Design review of a minibinder against a Pseudomonas YfbU family protein

The surface that the binder covered on its target, a YfbU family protein from Pseudomonas, spanned several helices and their neighbouring loops. It mixed exposed aromatic and aliphatic side chains with charged groups and backbone atoms available for hydrogen bonding. The structures and binding changes described here were all computed, not measured.

Target sequence: MEKLTVTMLCQIYAKLGIEDGLDPELVEQAVNSDSMWVLGWAYPMMFPEIETPDEVIFVGNVFDMFSFIGAGYAELSPADKARVDDSTPHAEAWLTFAGYDGNNEGEYLSIANTMVNRLDRFTEFSDVANKNSHCPSIERYARMYAAFDPIRQNLVMRSMTADEIIQVIREAIHPDNR

Starting binder, 72 residues: SPEREEAEFIARRVRRAANNPPRAEEFIEKLTKALTPKQAAALAKFLAETGAELGLPVNDDQERELVDLLLQ

Co-folded model of the target and the binder:
Amino acid sequence: MEKLTVTMLCQIYAKLGIEDGLDPELVEQAVNSDSMWVLGWAYPMMFPEIETPDEVIFVGNVFDMFSFIGAGYAELSPADKARVDDSTPHAEAWLTFAGYDGNNEGEYLSIANTMVNRLDRFTEFSDVANKNSHCPSIERYARMYAAFDPIRQNLVMRSMTADEIIQVIREAIHPDNR
Amino acid sequence: SPEREEAEFIARRVRRAANNPPRAEEFIEKLTKALTPKQAAALAKFLAETGAELGLPVNDDQERELVDLLLQ
């Protein structure tokens, strides 16, 4: 009932060409896919009380982490880049967003795609927003983010240092294999 | 110039924060506490110059208003 009513209003709105209102395709996606957080992110002044689900918070936090790592790494001296590259096995793989497992992490993959391709957020990841990691990624990202979160709180007017990047990417390796 | 480069860095950091609404308000609060008047003026000038290049000119009163908002 509520979803049908909203869908009909969106179709009428689009037909009337009302430009300073809601994007009817985005409203239709939010209602039909049960993803109301999309409206909260797209129209925060209109929907200030729509809370962001924990899974969406996680995907946003993971994108933030890799954005900071990528920007920080790019600013490092050649010597500091070498320190990061040599700090842990497969360091270059852990410096970049690897996607989510399409078979077992499909909700997170869908959220990531929506952020980048529907909401134009984190668009630096547009070429990897639908990337299937073919392996479990959520636990690895959670370990990395646990190290990143206290560092993040100090990143107001500076980039990450080499030591801070190493601290985060080291967590990509499962504790049993360190 | 060093002032322009710092303003560009801060502008990029603000844009990054806008990507992630749950974190954006937290960052803006930290930024306003950390900005000096000189940094705020440099950032407002950078935004005004960028806006003018995009066809969105900002007059001197609007630029001053931006500085005041950044220092809140």
């Amino acid at each position: 009932m509520e979803k049908l009513t909203v869908t009909m209003l969106c179709q009428i709105y689009a037909k009337l060409g009302i430009e300073d209102g809601l994007d009817p395709e985005l409203v239709e996606q939010a209602v039909n896919s049960d993803s109301m957080w999309v409206l909260g992110w797209a129209y925060p002044m209109m929907f200030p009380e729509i809370e962001t689900p924990d899974e969406v918070i996680f995907v946003g936090n993971v994108f933030d982490m890799f954005s900071f790592i990528g920007a920080g790494y790019a600013e490092l001296s050649p010597a500091d880049k070498a320190r990061v590259d040599d700090s842990t096995p497969h360091a270059e793989a852990w410096l970049t967003f690897a996607g989510y497992d399409g078979n077992n992490e499909g909700e997170y993959l869908s959220i990531a795609n929506t952020m980048v391709n529907r909401l134009d957020r984190f668009t630096e990841f547009s070429d990897v927003a639908n990337k299937n990691s073919h392996c479990p990624s959520i636990e690895r990202y959670a370990r990395m983010y646990a190290a990143f979160d206290p560092i993040r709180q100090n990143l107001v007017m500076r980039s990450m240092t080499a030591d801070e990047i190493i601290q985060v990417i080291r967590e990509a390796i499962h504790p049993d294999n360190r | 110039s060093p002032e322009r480069e710092e303003a560009e860095f801060i502008a990029r950091r603000v844009r990054r924060a806008a990507n992630n609404p749950p974190r954006a308000e937290e960052f803006i609060e930290k930024l306003t506490k950390a900005l000096t008047p000189k940094q705020a003026a440099a950032l407002a000038k950078f935004l005004a110059e960028t806006g003018a290049e995009l066809g969105l000119p900002v007059n001197d009163d609007q630029e001053r208003e931006l500085v005041d908002l950044l220092l809140q």

In the starting model, binder F9, I10, F27 and L31 gathered around the target loop bearing V156, M157 and R158. Binder R13 and R16, on helix 1, lay against target F68. At the turn into helix 2, binder N19 and N20 met target F122, while binder P21 and P22 rested on target W41. Each round added mutations to the best design so far.

Round 1 tried F9M/R23N, and the variant likely ranked below the starting design as a binder. Binder F9 had covered target M157 and R158, whereas methionine only grazed M157. On helix 2, asparagine kept the hydrogen bond that binder R23 had made to target N61 but no longer reached Y145 or R152, and the pose shifted. Losing either the broad ring or the long arginine could have been responsible, and neither mutation was kept.

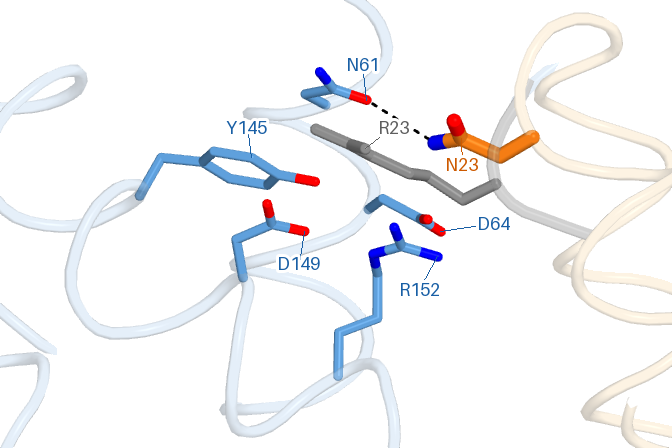
Binder R23N near target N61, Y145, D149 and R152, with the old side chain in gray, the new one in orange and target residues in blue. In every panel, a dashed line is a polar contact in that particular model; the text goes by what most predictions agree on, which may be fewer bonds.

In round 2, the I10V/R16F variant was predicted to engage the target less strongly than the starting design. Valine, a carbon shorter than isoleucine, kept little of the contact with target M157. Phenylalanine at binder position 16 lay against target S67 and F68 but could not replace the arginine's hydrogen bond to S67. The binder also moved and lost contact with target R121, and the pair was dropped.

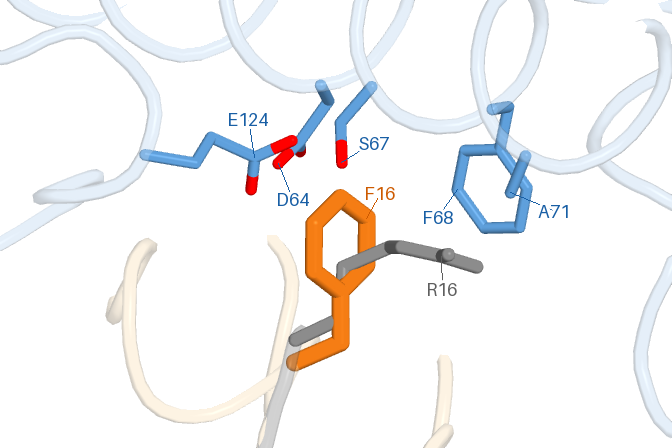
Binder R16F beside target D64, S67 and F68.

Round 3 brought R16H/Q39R, and scoring suggested essentially unchanged binding. Histidine preserved the contacts with target S67 and F68 and added a hydrogen bond to D64. On helix 3, arginine leaned on target M157 as glutamine had. Elsewhere, binder R23 traded its hydrogen bonds for a salt bridge to target D149, and binder E26 lost its bridge to target R152. Gains and losses may have cancelled, and the starting design stayed in place.

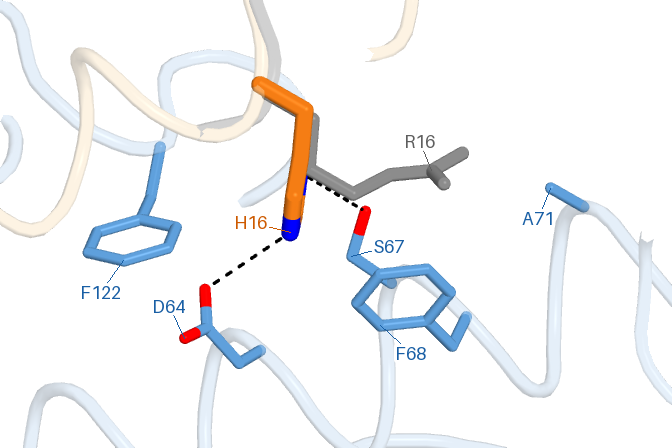
Binder R16H with target D64, S67, F68 and F122.

With R13F/R16T in round 4, the binder likely ranked below the starting design. Both new side chains touched target F68, and the phenylalanine also reached target R158. However, the hydrogen bonds from the two binder arginines, to the target L155 backbone and to S67, were gone, and the pose changed. Packing alone seemed a poor substitute for those polar contacts, and the mutations were discarded.

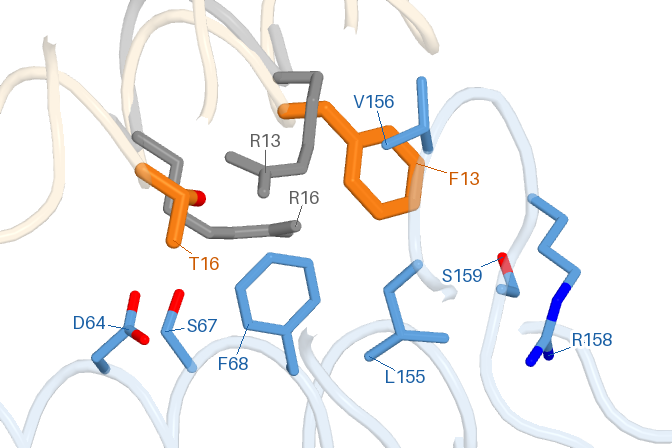
Binder R13F/R16T among target S67, F68, L155 and R158.

The F9L/E26G variant of round 5 bound less strongly in the model than the starting design and was set aside. Leucine did not maintain the phenylalanine's packing against target M157 and R158, and glycine removed the salt bridge to target R152. Glycine also tends to destabilize helices, so the cost could have come from either lost contact or from a looser helix 2.

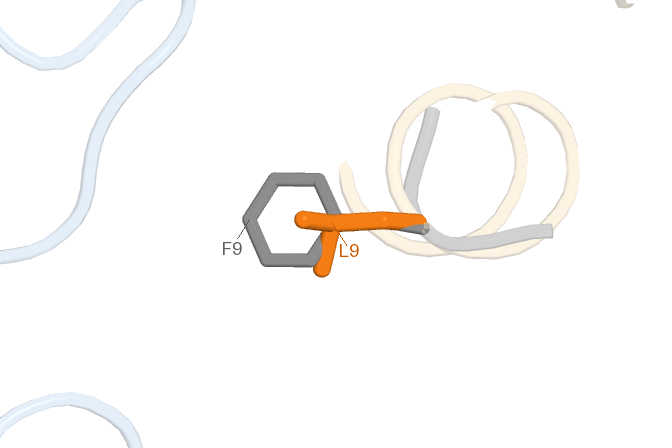
Binder F9L, with the old binder laid onto the new pose and no target residue near enough to draw.

Scoring R16N/R23L in round 6 suggested poorer binding than the starting design, which was again retained. The two arginines had supplied hydrogen bonds to target S67, N61 and Y145. Asparagine has a much shorter reach, and a leucine side chain cannot hydrogen bond. The variant could not be placed reliably on the target, however, so there were no new contacts to support an explanation.

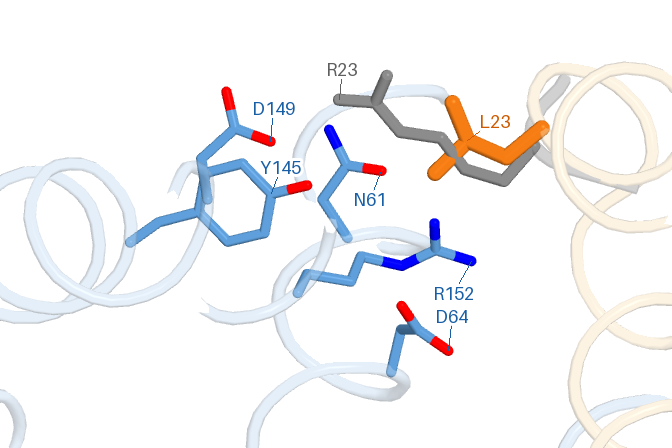
Binder R23L near target N61, Y145, D149 and R152.

Round 7 introduced R16K/P57A, and the binder likely ranked above the starting design. Lysine did much as arginine had, bonding to target S67 and lying on F68. In a binder loop, P57 had made no lasting contact, but alanine settled against target P44, perhaps because removing proline freed the backbone. Binder R23 also gained a salt bridge to target D149. The two mutations were not tested separately, and both went forward in the best design so far.

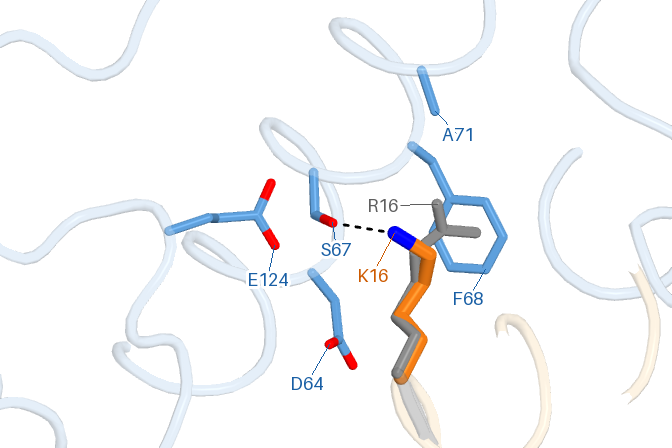
Binder R16K beside target D64, S67 and F68.

In round 8, the K16R/L54Y variant was predicted to engage the target more strongly than the best design so far, and it took that place. The restored arginine held the contacts with target S67 and F68. Tyrosine reached target M45 from a loop position where leucine had found no regular partner. Its neighbours joined in: the binder G55 backbone hydrogen bonded to target R121, binder A57 packed against that same arginine, and binder L56 met target P44. Closer engagement of this loop was a plausible source of the gain.

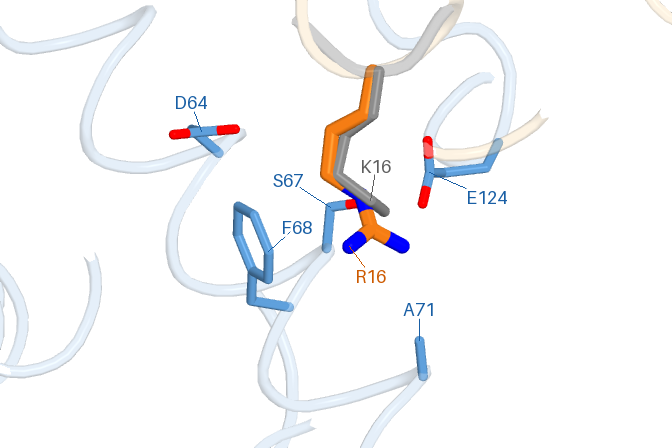
Binder K16R with target S67, F68 and A71.

Round 9 added R13Q/L56K, and the computed result pointed to better binding. Glutamine gave up the arginine's packing on target F68 and bonded to the backbone of target L155 and V156, where arginine had by then been bonding to L155 and R158. Lysine kept the leucine's contact with target P44 and added a hydrogen bond to the target A42 backbone. Binder F27 now touched target F68, and binder L31 reached target M157. Both new side chains appeared well suited to exposed backbone, and the pair was carried forward.

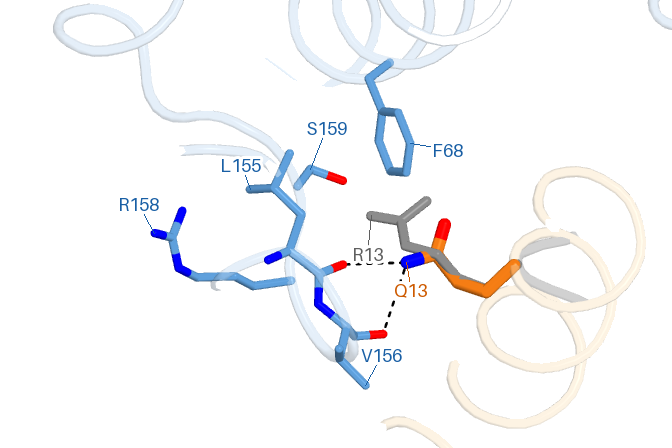
Binder R13Q near target F68, L155, V156 and R158.

With P21S/G55E in round 10, the binder likely ranked far below the best design so far. Binder P21 had rested on the ring of target W41, and the binder G55 backbone had bonded to target R121. Proline stiffens the start of a helix, and glycine permits loop shapes that other residues resist, so either replacement could have disturbed the local structure. No trustworthy pose emerged to check this, and the variant was dropped.

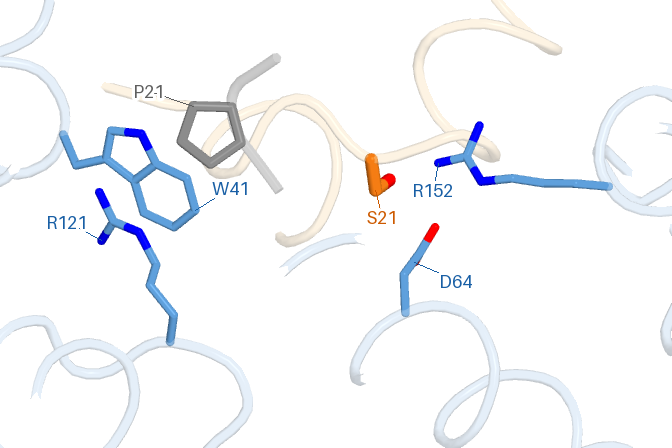
Binder P21S, with the variant laid onto the earlier design's pose, near target W41, D64 and R121.

The F27V/K56W variant of round 11 was expected to bind about as strongly as the best design so far and was not adopted. Valine lost the phenylalanine's packing on target F68, L155 and V156, only brushing R152. Tryptophan stayed on target P44 without the bond to A42. New contacts, including binder Q13 on target F68 and binder P22 on target I57, may have compensated, though they did not clearly explain why so much packing could be spared.

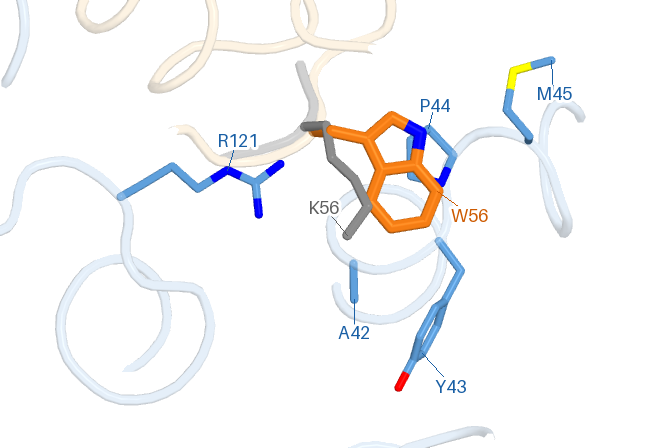
Binder K56W beside target A42, Y43, P44 and M45.

Scoring N19H/K56R in round 12 suggested poorer binding, and neither mutation was kept. Histidine reproduced the asparagine's contacts with target R121 and F122. Arginine remained against target P44 but lacked the lysine's hydrogen bond to A42. Round 11 had lost that bond without a net penalty, so it was an incomplete explanation. Lost packing between binder N20 and target G60, and between binder R23 and target R152, may have contributed.

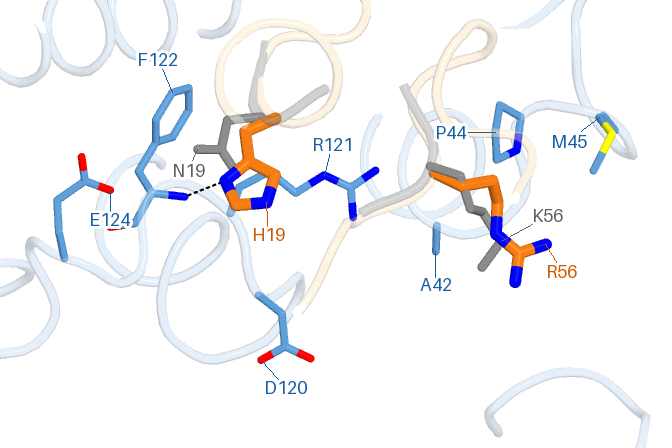
Binder N19H/K56R with target A42, P44, R121 and F122.

Round 13 tested R16I/A57E, which likely placed the binder below the best design so far. Isoleucine retained contact with target F68 but gave up the hydrogen bond to S67. Glutamate added a salt bridge to the packing that alanine had made on target R121, yet it also brought its negative charge close to target D120. That repulsion, the missing hydrogen bond or both may have outweighed the bridge, and the pair was discarded.

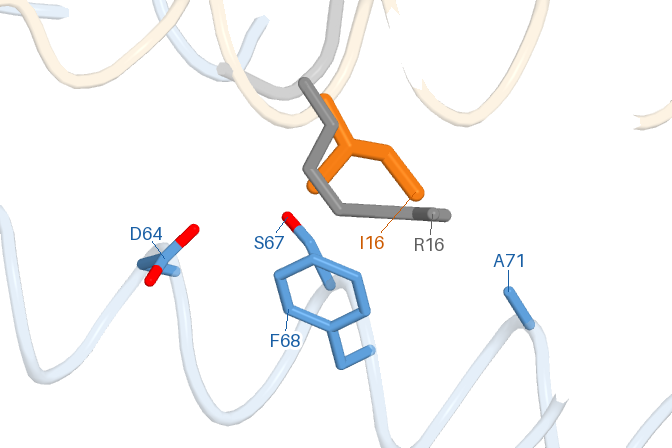
Binder R16I near target D64, S67, F68 and A71.

In round 14, the N20A/L31K variant was predicted to engage the target far less strongly than the best design so far. Binder N20 had fitted against target G60 and F122 and bonded to N61, whereas alanine touched only target W41. Binder L31 had covered target V156 and M157, while lysine turned to backbone hydrogen bonds with target R152 and L155, close to the positive charge of R152. Binder Q13 also lost its hydrogen bonds. With two regions disrupted together, the blame could not be divided, and both mutations were dropped.

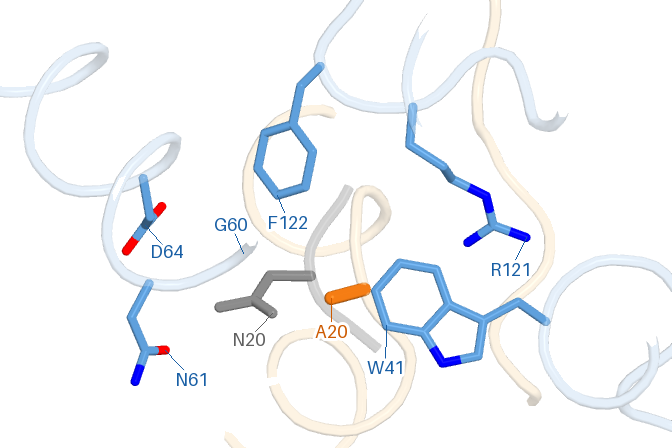
Binder N20A among target W41, G60, N61 and F122.

For K30F/K56F in round 15, the calculation suggested about the same binding, and the best design so far stood. Phenylalanine at binder position 30 only skimmed target V156, where lysine had packed against it. At binder position 56, the ring exchanged the hydrogen bond to target A42 for contact with M45 as well as P44. The added nonpolar contact may have offset what was lost.

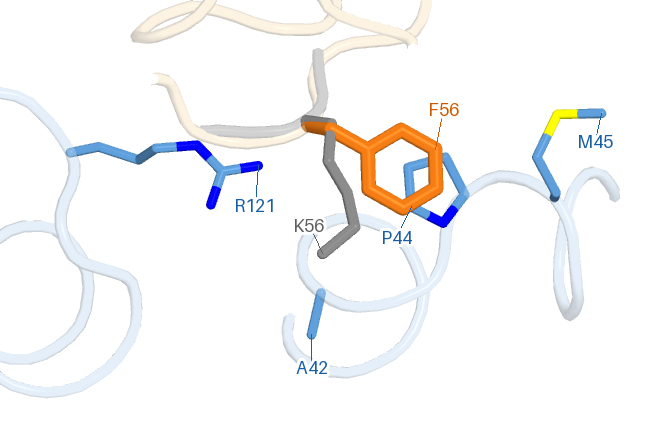
Binder K56F beside target A42, P44 and M45.

With F9L/K56F in round 16, the binder likely ranked far below the best design so far. Leucine held on to target M157 but not R158. This time binder F56 made no persistent contact, leaving target A42 and P44, and binder G55 lost its bond to target R121. Because K56F had been tolerated in round 15, suspicion fell on F9L or on the combination, although F9L was never tried alone.

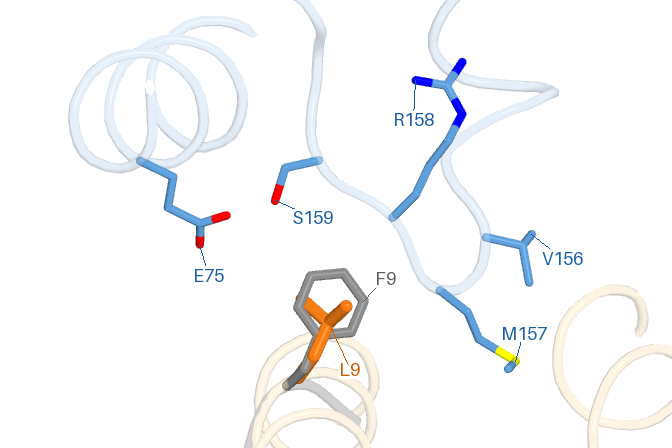
Binder F9L near target V156, M157 and R158.

The best design overall came from round 9 and was predicted to bind far better than the start. It carried R13Q/L54Y/L56K/P57A, with position 16 back at arginine. Binder Y54 showed no steady target contact in the final model, so its lasting role was uncertain.

Final binder: SPEREEAEFIARQVRRAANNPPRAEEFIEKLTKALTPKQAAALAKFLAETGAEYGKAVNDDQERELVDLLLQ

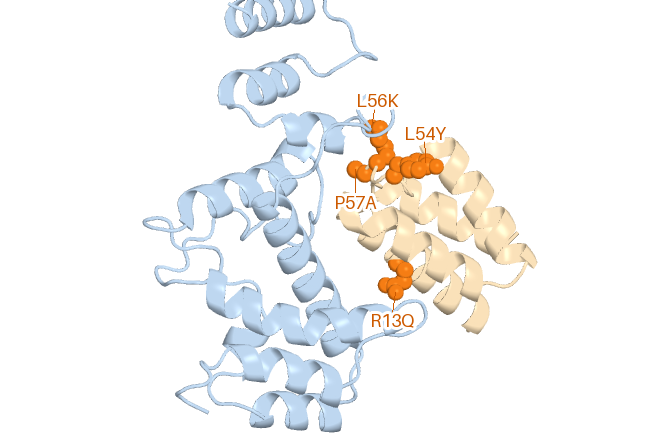
The whole final complex, with the target in pale blue, the binder in pale orange and side chains that differ from the start as orange spheres.

Taken together, the predictions favored nonpolar cover for target V156 and M157 from binder F9, I10 and L31, with Q13 bonding to the adjoining target backbone. Every variant that replaced F9 fared worse, whereas changes at binder F27 and K30 were tolerated. At binder position 16, they favored a side chain able both to lie on target F68 and to hydrogen bond to S67, as arginine, lysine and histidine did. They also favored keeping binder N19 and N20 against target F122, the binder prolines against target W41, and the long, positive R23 of the binder near target Y145 and D149.

In the binder loop facing target P44 and R121, the preferred arrangement had glycine at 55, alanine at 57 and lysine at 56, where an aromatic ring was sometimes tolerated. The changes to avoid were smaller side chains at binder positions 9 and 10, nonpolar ones at 16, 20 or 23, loss of proline at 21, a positive charge at 31, and glutamate at 55 or 57. Since mutations always came in pairs, each of these single-position preferences remained an inference.